How does a protein get a grip on a surface where greasy side chains and charged ones lie side by side? Covering the first kind is usually rewarding, but covering the second strips away water, and something must make up for that loss. This is the problem posed by our site, a patch of strands and loops on phosphoribosyl-AMP cyclohydrolase from Actinomycetota.

Here is the target: MNELEEGTRLTLDFDKLAGVAATGARVVPVVLQDAGSGEVLFIGYANDQALKATLEERIAVLWSTSRNELWRKGATSGDVLALVDVRVNCEQNSLLYLVDRTTGGACHTNLPSGEARPTCYYRSVTDETTLRHLLQ

And here is the starting binder, a nanobody: EVQLVESGGGLVQPGGSLTLSCAASGFTVSDYYMAWYRQAPGKKRELVAGINSGDFIFYMDSVKGRFTISRDNAKNSVYLQMNSLRAEDTAVYYCAATDLGVIPKRYWGQGTLVTVSS

Computed backbone of the complex, before any changes:
């Protein structure tokens, strides 16, 4: 069992953004949301190159800050996220990709049934140290 | 009332062609994100093709070059031209319309069965 992904202990990585800034990456955060259900799926990052690729390819393309390269979510697994719309927030410092999950999954983790989770937000914070799994 | 009515499904041999139609009422197809989905027995529903109000088009990889989505605004209809059909294209095909307001809302047709026998 992967304790980070499956456990009930809250261990947020508050160092993530400092690490991204140290690379010099020029990115904004991207929220991915299912256009049919309204479900929020996960967040990622995009630079101008990733946004251009998203608009041209009509799939969600992100920027991997750890690999310093374009990341076509689901291209290896076949679970690409088809682009429905791209929106910005009021100050234009974040993006919203409205997408369709082509095969129903959006997360690299699996339900107990073995099926890919439809979202990466499958645990609720119940106090400062504790997570509760949501039934799915 | 938003309604979507699919037609054109049927039995076809591998390599054959079919045209699916989706007649819409209660909204204008050019204002919505229109898409075709399919669901084979025992499989999850998957997005096949979509066309938005700005005429940007998506196709799933396995149908690129074989399927064409189009819109006829005069008939308020969307079509899926399916050529070079294969056994794996067998599924119920659904037309869907998404109103891209601040909170998106999606409407579904009842589906039309495509069977590619061999």
């Amino acid at each position: 069992m992967n304790e980070l992904e499956e456990g009930t202990r809250l261990t947020l990585d508050f160092d993530k953004l400092a690490g991204v800034a140290a690379t010099g990456a020029r990115v904004v955060p991207v929220v991915l949301q299912d256009a049919g259900s309204g479900e929020v799926l996960f967040i990622g990052y995009a630079n101008d190159q990733a946004l251009k690729a998203t608009l041209e390819e009509r799939i969600a393309v992100l920027w991997s800050t750890s690999r310093n390269e374009l990341w076509r979510k689901g291209a290896t697994s076949g679970d690409v996220l088809a682009l429905v719309d791209v929106r910005v927030n009021c100050e234009q410092n974040s993006l919203l990709y409205l997408v369709d999950r082509t095969t129903g999954g959006a997360c690299h983790t699996n339900l107990p049934s073995g099926e890919a989770r439809p979202t990466c937000y499958y645990r609720s914070v119940t106090d400062e140290t504790t997570l509760r799994h949501l039934l799915q | 009332e938003v309604q979507l009515v699919e037609s054109g499904g049927g039995l076809v041999q591998p390599g054959g062609s079919l045209t699916l139609s989706c007649a819409a009422s209660g909204f204008t197809v050019s204002d919505y994100y229109m898409a075709w989905y399919r669901q084979a027995p025992g499989k999850k529903r998957e997005l096949v093709a979509g066309i938005n109000s700005g005429d940007f088009i998506f196709y799933m990889d396995s149908v690129k070059g074989r399927f064409t989505i189009s819109r006829d605004n005069a008939k308020n209809s969307v079509y899926l031209q399916m050529n070079s059909l294969r056994a794996e294209d067998t599924a119920v095909y659904y037309c869907a319309a998404t109103d891209l307001g601040v909170i998106p809302k999606r409407y579904w047709g009842q589906g039309t069965l495509v069977t590619v026998s061999s």

Residues are numbered sequentially along each chain, with no antibody numbering scheme. The structures are computed, and every verdict on binding is a prediction drawn from those models, not a measurement. We compare each mutant with the running best, initially the starting design.

We begin in the binder's CDR3 with Arg106→Thr. The arginine rests against target Gly36 and forms a salt bridge with target Asp100. The predicted effect is strongly negative. The mutant cannot be placed reliably on the target, probably because a short, neutral threonine cannot replace that charge pair. Arginine stays.

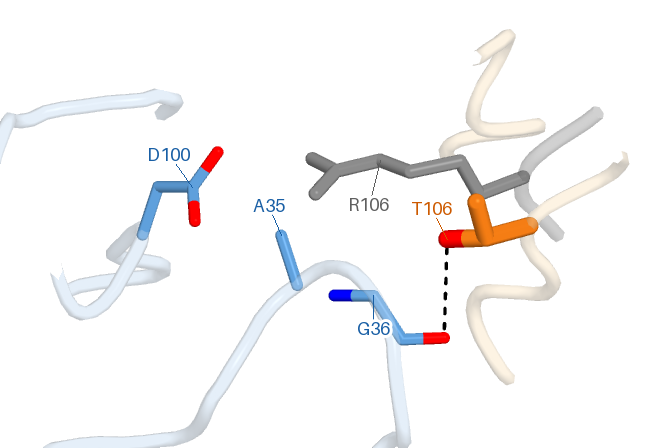
Arg106→Thr near target Ala35, Gly36 and Asp100, with the old side chain in gray, the new one in orange and target residues in blue. The close-ups each come from a single predicted structure, whose polar contacts are dashed; the description keeps to bonds found in a majority of the models.

Over in CDR2, Phe56→Leu replaces a ring that leans on target Arg58. Here the predicted effect is positive, and this mutant becomes the running best. Leucine still meets Arg58, although binder Tyr33 loses its hydrogen bond to target Asp100. Perhaps a broad, rigid ring fits this spot less comfortably, but the contacts do not show why.

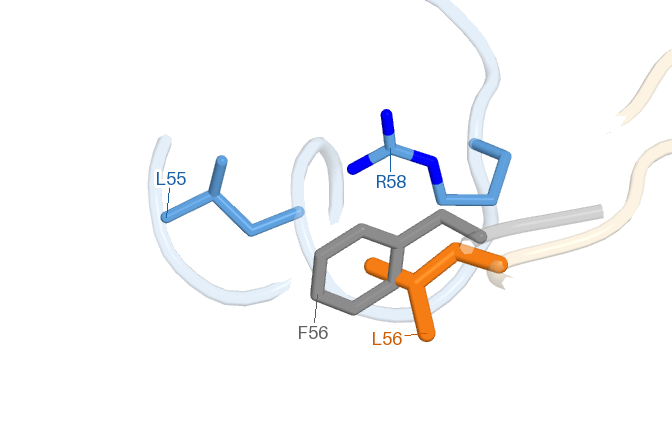
Phe56→Leu beside target Leu55 and Arg58.

Now take Leu100→Tyr in CDR3. The leucine lies against Val84 and Asp85 on a target strand, while its backbone hydrogen-bonds to target Arg87. The prediction is essentially neutral, so we keep leucine. Tyrosine retains only the Asp85 contact, and its larger surface may offset what is lost.

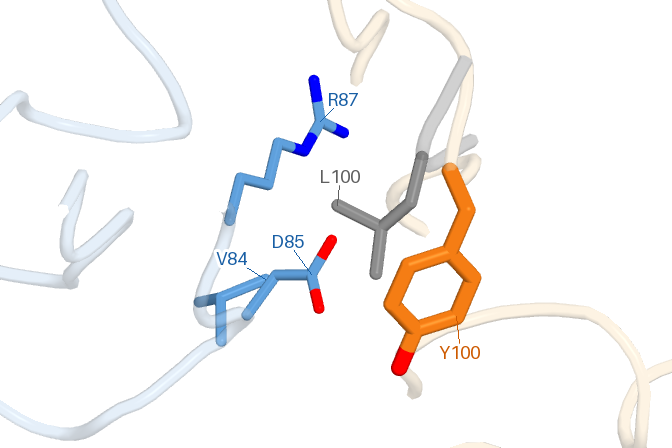
Leu100→Tyr with target Val84, Asp85 and Arg87.

Further along that loop, Val102→Glu changes another residue whose backbone bonds to target Arg87. The predicted effect is negative. The backbone bond survives, but no salt bridge appears, so the carboxylate may be giving up water without gaining a partner.

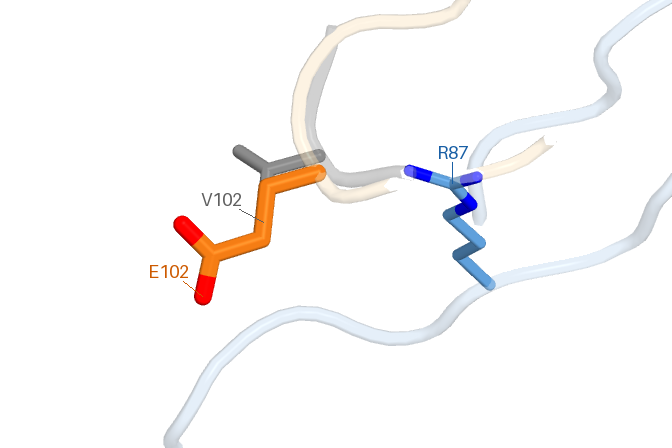
Val102→Glu next to target Arg87.

Back in CDR2, we have Leu56→Arg, where the leucine touches target Arg58. This comes out neutral in the prediction, and leucine remains. The new arginine also lies against Arg58 despite their like charges, presumably because a flexible chain can make contact while turning its tip toward water.

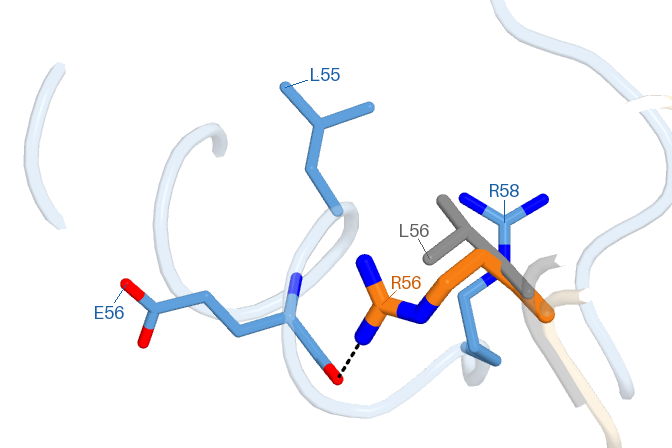
Leu56→Arg among target Leu55, Glu56 and Arg58.

With Val102→Pro we revisit the CDR3 valine and its backbone bond to target Arg87. A negative effect is predicted. Proline only grazes Arg87, and the hydrogen bond is gone. Its ring restricts the backbone, which may keep the loop from presenting itself to the arginine.

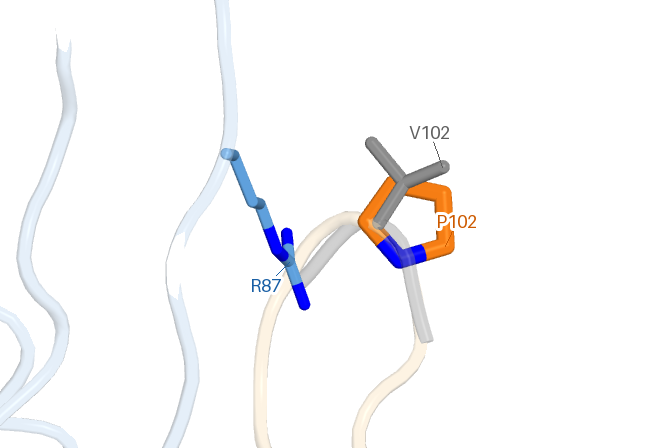
Val102→Pro alongside target Arg87.

Next is Gly54→Asp, at a CDR2 position that makes no lasting contact with the target. The predicted effect is positive, and Asp54 joins Leu56 in the running best. Aspartate makes no lasting contact either, so the interface offers no direct explanation. An influence on loop shape or longer-range electrostatics is conceivable.

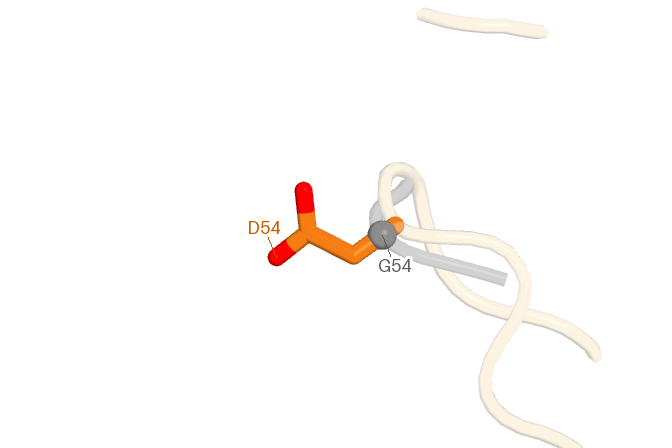
Gly54→Asp, with no target residue close enough to be drawn.

The same substitution in CDR3 is Gly101→Asp. This glycine uses its backbone to hydrogen-bond to target Arg87. The effect is predicted to be negative, so glycine stays. The bond persists, leaving the contacts uninformative, but the loop may need a backbone shape that glycine adopts more easily.

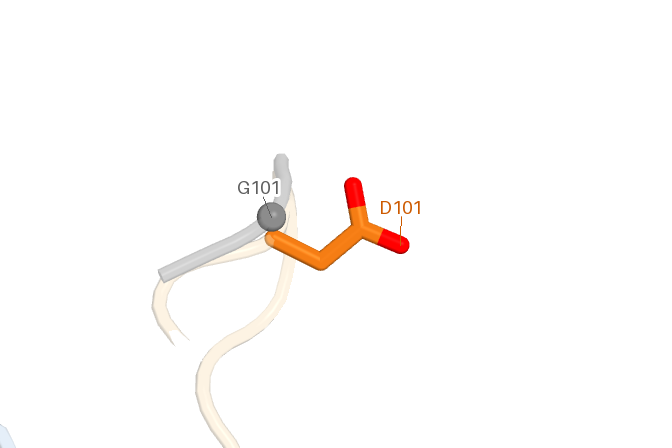
Gly101→Asp, with no target residue within drawing range.

Consider Phe58→Arg in CDR2. The phenylalanine sits on a largely nonpolar patch made of target Ile59, Val80, Ala82 and Thr102. The prediction is sharply negative, and no dependable binding arrangement emerges. Most likely that patch rewards being covered by a hydrophobic ring and has little to offer a charged group.

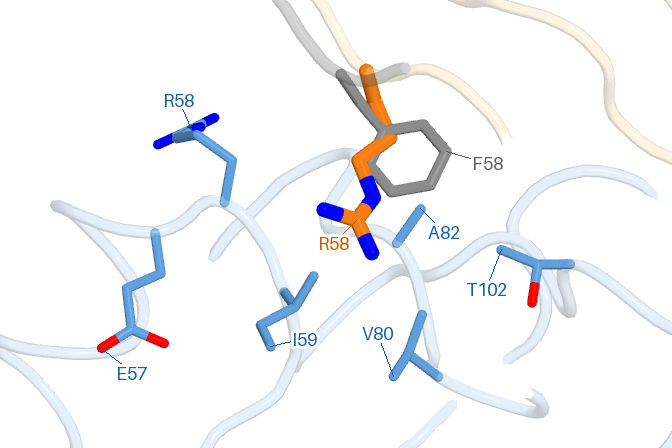
Phe58→Arg amid target Glu57, Arg58, Ile59, Val80, Ala82 and Thr102.

Leu100→Pro takes us back to the CDR3 leucine that covers target Val84 and Asp85 and bonds through its backbone to Arg87. Its predicted effect is negative. Proline loses those interactions and merely brushes Arg87. It plausibly lacks both the reach to cover the strand and the freedom to align the backbone.

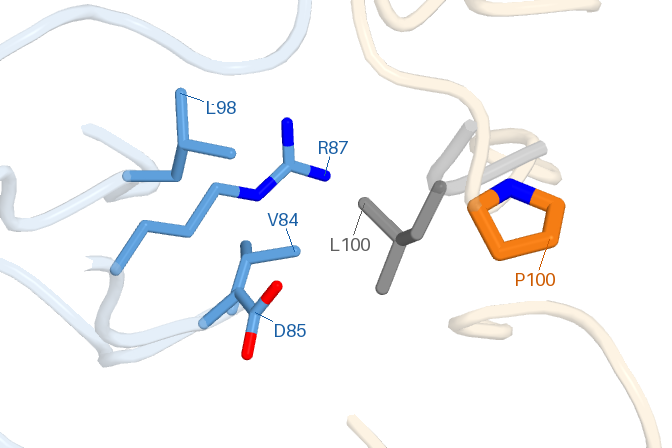
Leu100→Pro facing target Val84, Asp85, Arg87 and Leu98.

Now two changes come together, Leu56→Ser/Leu100→Tyr. The first leucine touches target Arg58, and the second meets target Val84, Asp85 and Arg87. For the pair, the predicted effect is positive, and both enter the running best alongside Asp54.

Ser56 stays against Arg58 and adds a hydrogen bond to it, while Tyr100 keeps all of its predecessor's contacts. Elsewhere, binder Tyr33 settles against target Asp100 and regains its hydrogen bond, binder Asn52 bonds to the backbone of target Leu83, and binder Pro104 eases away from target Leu98. The small serine may let the neighboring loops seat better. Tyrosine alone was neutral, which hints at a role for serine, but that comparison lacked Asp54, so the credit stays with the pair.

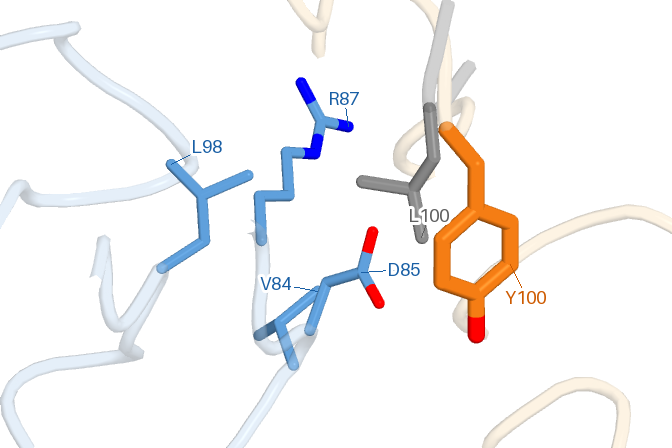
The Leu100→Tyr change of this pair, with target Val84, Asp85, Arg87 and Leu98.

What about Ser56→Asp? The serine touches target Arg58 and hydrogen-bonds to it. The predicted effect is negative. Aspartate does form a salt bridge with Arg58, but binder Tyr33 lets go of target Asp100, and binder Asn52 loses its bond to target Leu83. The local charge pair seems to come at the expense of the wider fit.

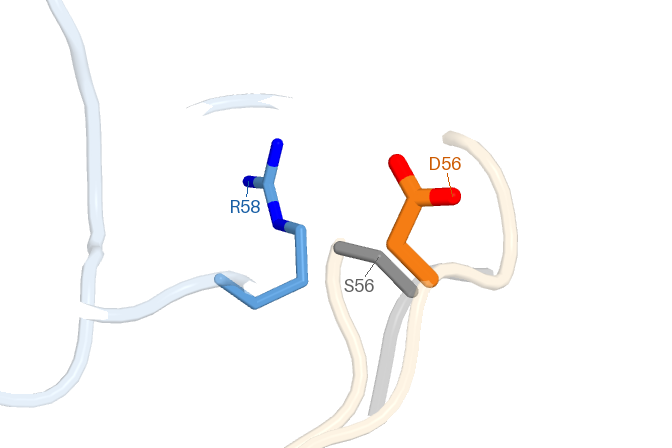
Ser56→Asp beside target Arg58.

Staying in CDR2, we come to Asn52→Tyr/Ser56→Tyr. The asparagine bonds to the backbone of target Leu83, and the serine to target Arg58. Together the changes have a large negative predicted effect.

Tyr52 keeps the backbone bond and presses against Arg58 and Leu83, while Tyr56 touches Arg58 and bonds to the backbone of target Glu56 and Glu57. Yet binder Tyr33 and Leu47 no longer nestle against target Asp100, and binder Phe58 loses target Val80. The added bulk may shift the binder off its other contacts, though we cannot say which ring is responsible.

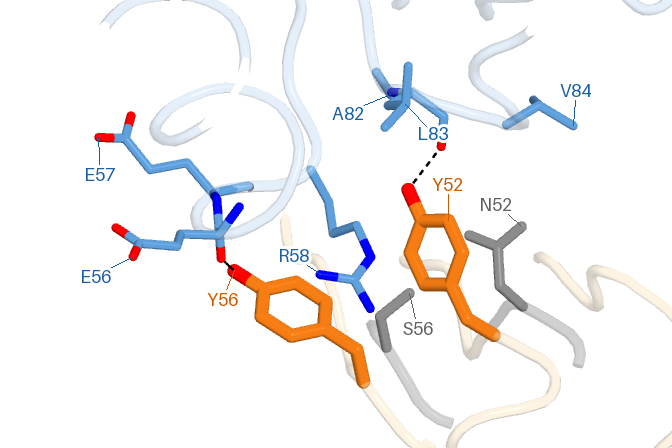
Asn52→Tyr/Ser56→Tyr with target Glu56, Glu57, Arg58, Ala82, Leu83 and Val84.

Arg106→His returns us to the CDR3 arginine that touches target Gly36 and pairs with target Asp100. The predicted effect is heavily negative. Histidine preserves the Gly36 contact but not the salt bridge. Like threonine, it is shorter than arginine, and it is mostly uncharged at neutral pH, suggesting that this position needs reach and positive charge.

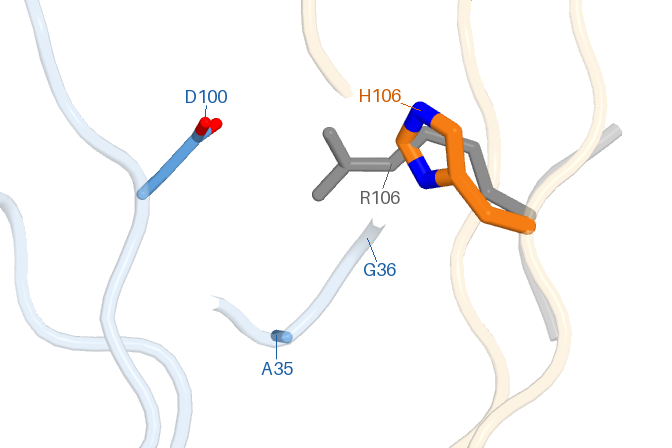
Arg106→His near target Ala35, Gly36 and Asp100.

In Ser56→Pro, we again replace the serine that hydrogen-bonds to target Arg58. This mutant's predicted effect is negative. Proline remains in contact with Arg58 but has no hydroxyl to offer. The missing hydrogen bond, perhaps along with a stiffer loop, is the likely cost.

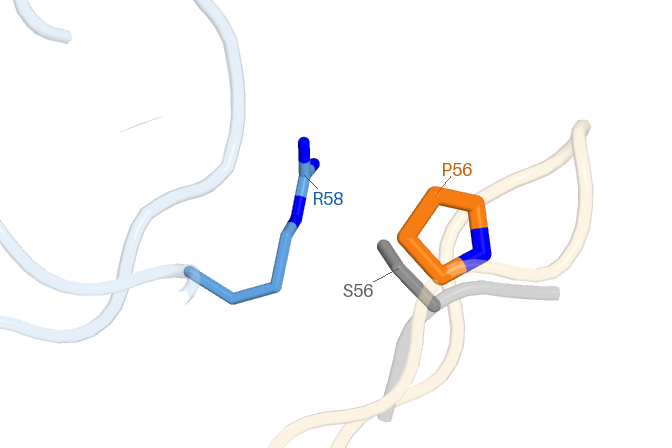
Ser56→Pro next to target Arg58.

Asn52→Tyr/Pro104→Val spans CDR2 and CDR3. The asparagine bonds to the target's Leu83 backbone, while the proline only skims target Ala35, Arg87 and Leu98. We get a strongly negative prediction. Valine's contacts are as faint as proline's, and Tyr52 again keeps the backbone bond while leaning on target Arg58 and Leu83. Meanwhile, binder Tyr33 and Leu47 lose their hold on target Asp100. Both mutants containing Tyr52 disturb that region, which makes it a suspect, but it is never tested alone.

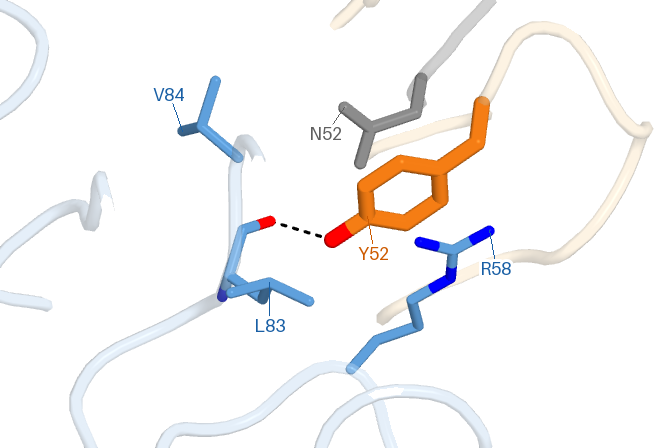
The Asn52→Tyr change of this pair, with target Arg58, Leu83 and Val84.

Within CDR3, take Tyr100→Trp/Arg106→Gly. The tyrosine covers target Val84 and Asp85 and bonds through its backbone to Arg87, and the binder's arginine engages target Gly36 and Asp100. The predicted effect is negative by a wide margin, and the model finds no trustworthy placement. Losing the salt bridge could be enough, judging by the other Arg106 mutants, so we learn little about tryptophan itself.

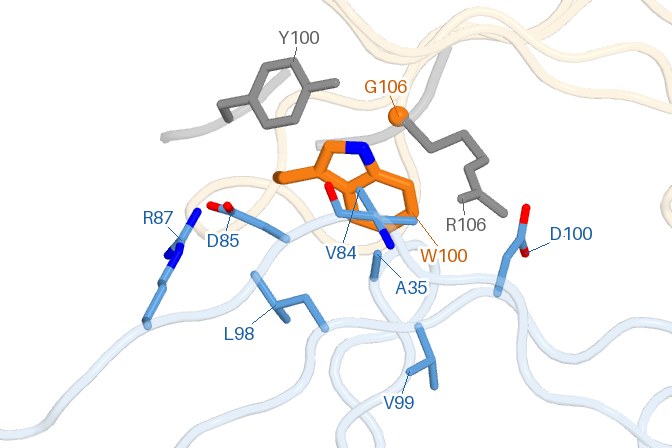
Tyr100→Trp/Arg106→Gly laid onto the earlier design's pose, with target Ala35, Val84, Asp85, Arg87, Leu98, Val99 and Asp100.

The best design overall therefore differs from the start by Gly54→Asp/Phe56→Ser/Leu100→Tyr. The combined predicted effect is strongly positive, and its interface is modelled with confidence.

Here is its sequence: EVQLVESGGGLVQPGGSLTLSCAASGFTVSDYYMAWYRQAPGKKRELVAGINSDDSIFYMDSVKGRFTISRDNAKNSVYLQMNSLRAEDTAVYYCAATDYGVIPKRYWGQGTLVTVSS

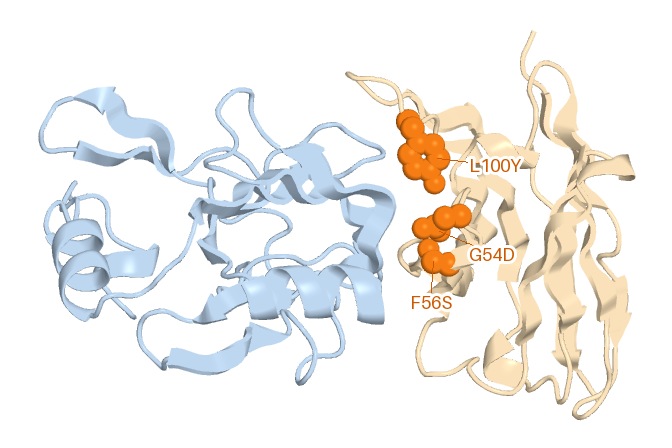
The whole final complex, with the target in pale blue, the binder in pale orange and the side chains that differ from the start as orange spheres.

So what does this target want? Above all, the predictions favor a long, positive side chain at binder position 106, where arginine pairs with target Asp100, and a hydrophobic ring at binder position 58, where phenylalanine covers target Ile59, Val80, Ala82 and Thr102. In the model, binder Tyr33 of CDR1 and the framework's Tyr37 and Leu47 also surround target Asp100, and framework Lys44 pairs with target Glu115, although no mutant changes those residues.

Along the target strand bearing Val84, Asp85 and Arg87, the predictions favor tyrosine or leucine at binder position 100, followed by Gly101 and Val102, with the loop's backbone free to hydrogen-bond to Arg87. In CDR2 they favor modest, polar side chains: Asn52 against the target backbone, Asp54 for reasons the contacts leave open, and Ser56 beside target Arg58, in combination with binder Tyr100.

They disfavor removing the charge at binder position 106, putting arginine at 58, placing proline at 56, 100 or 102, and adding acids at 101 or 102. A bulky ring at 52 is probably best avoided too. And a new contact, even a salt bridge like that of binder Asp56, is no guarantee of better predicted binding when the contacts around target Asp100 come loose.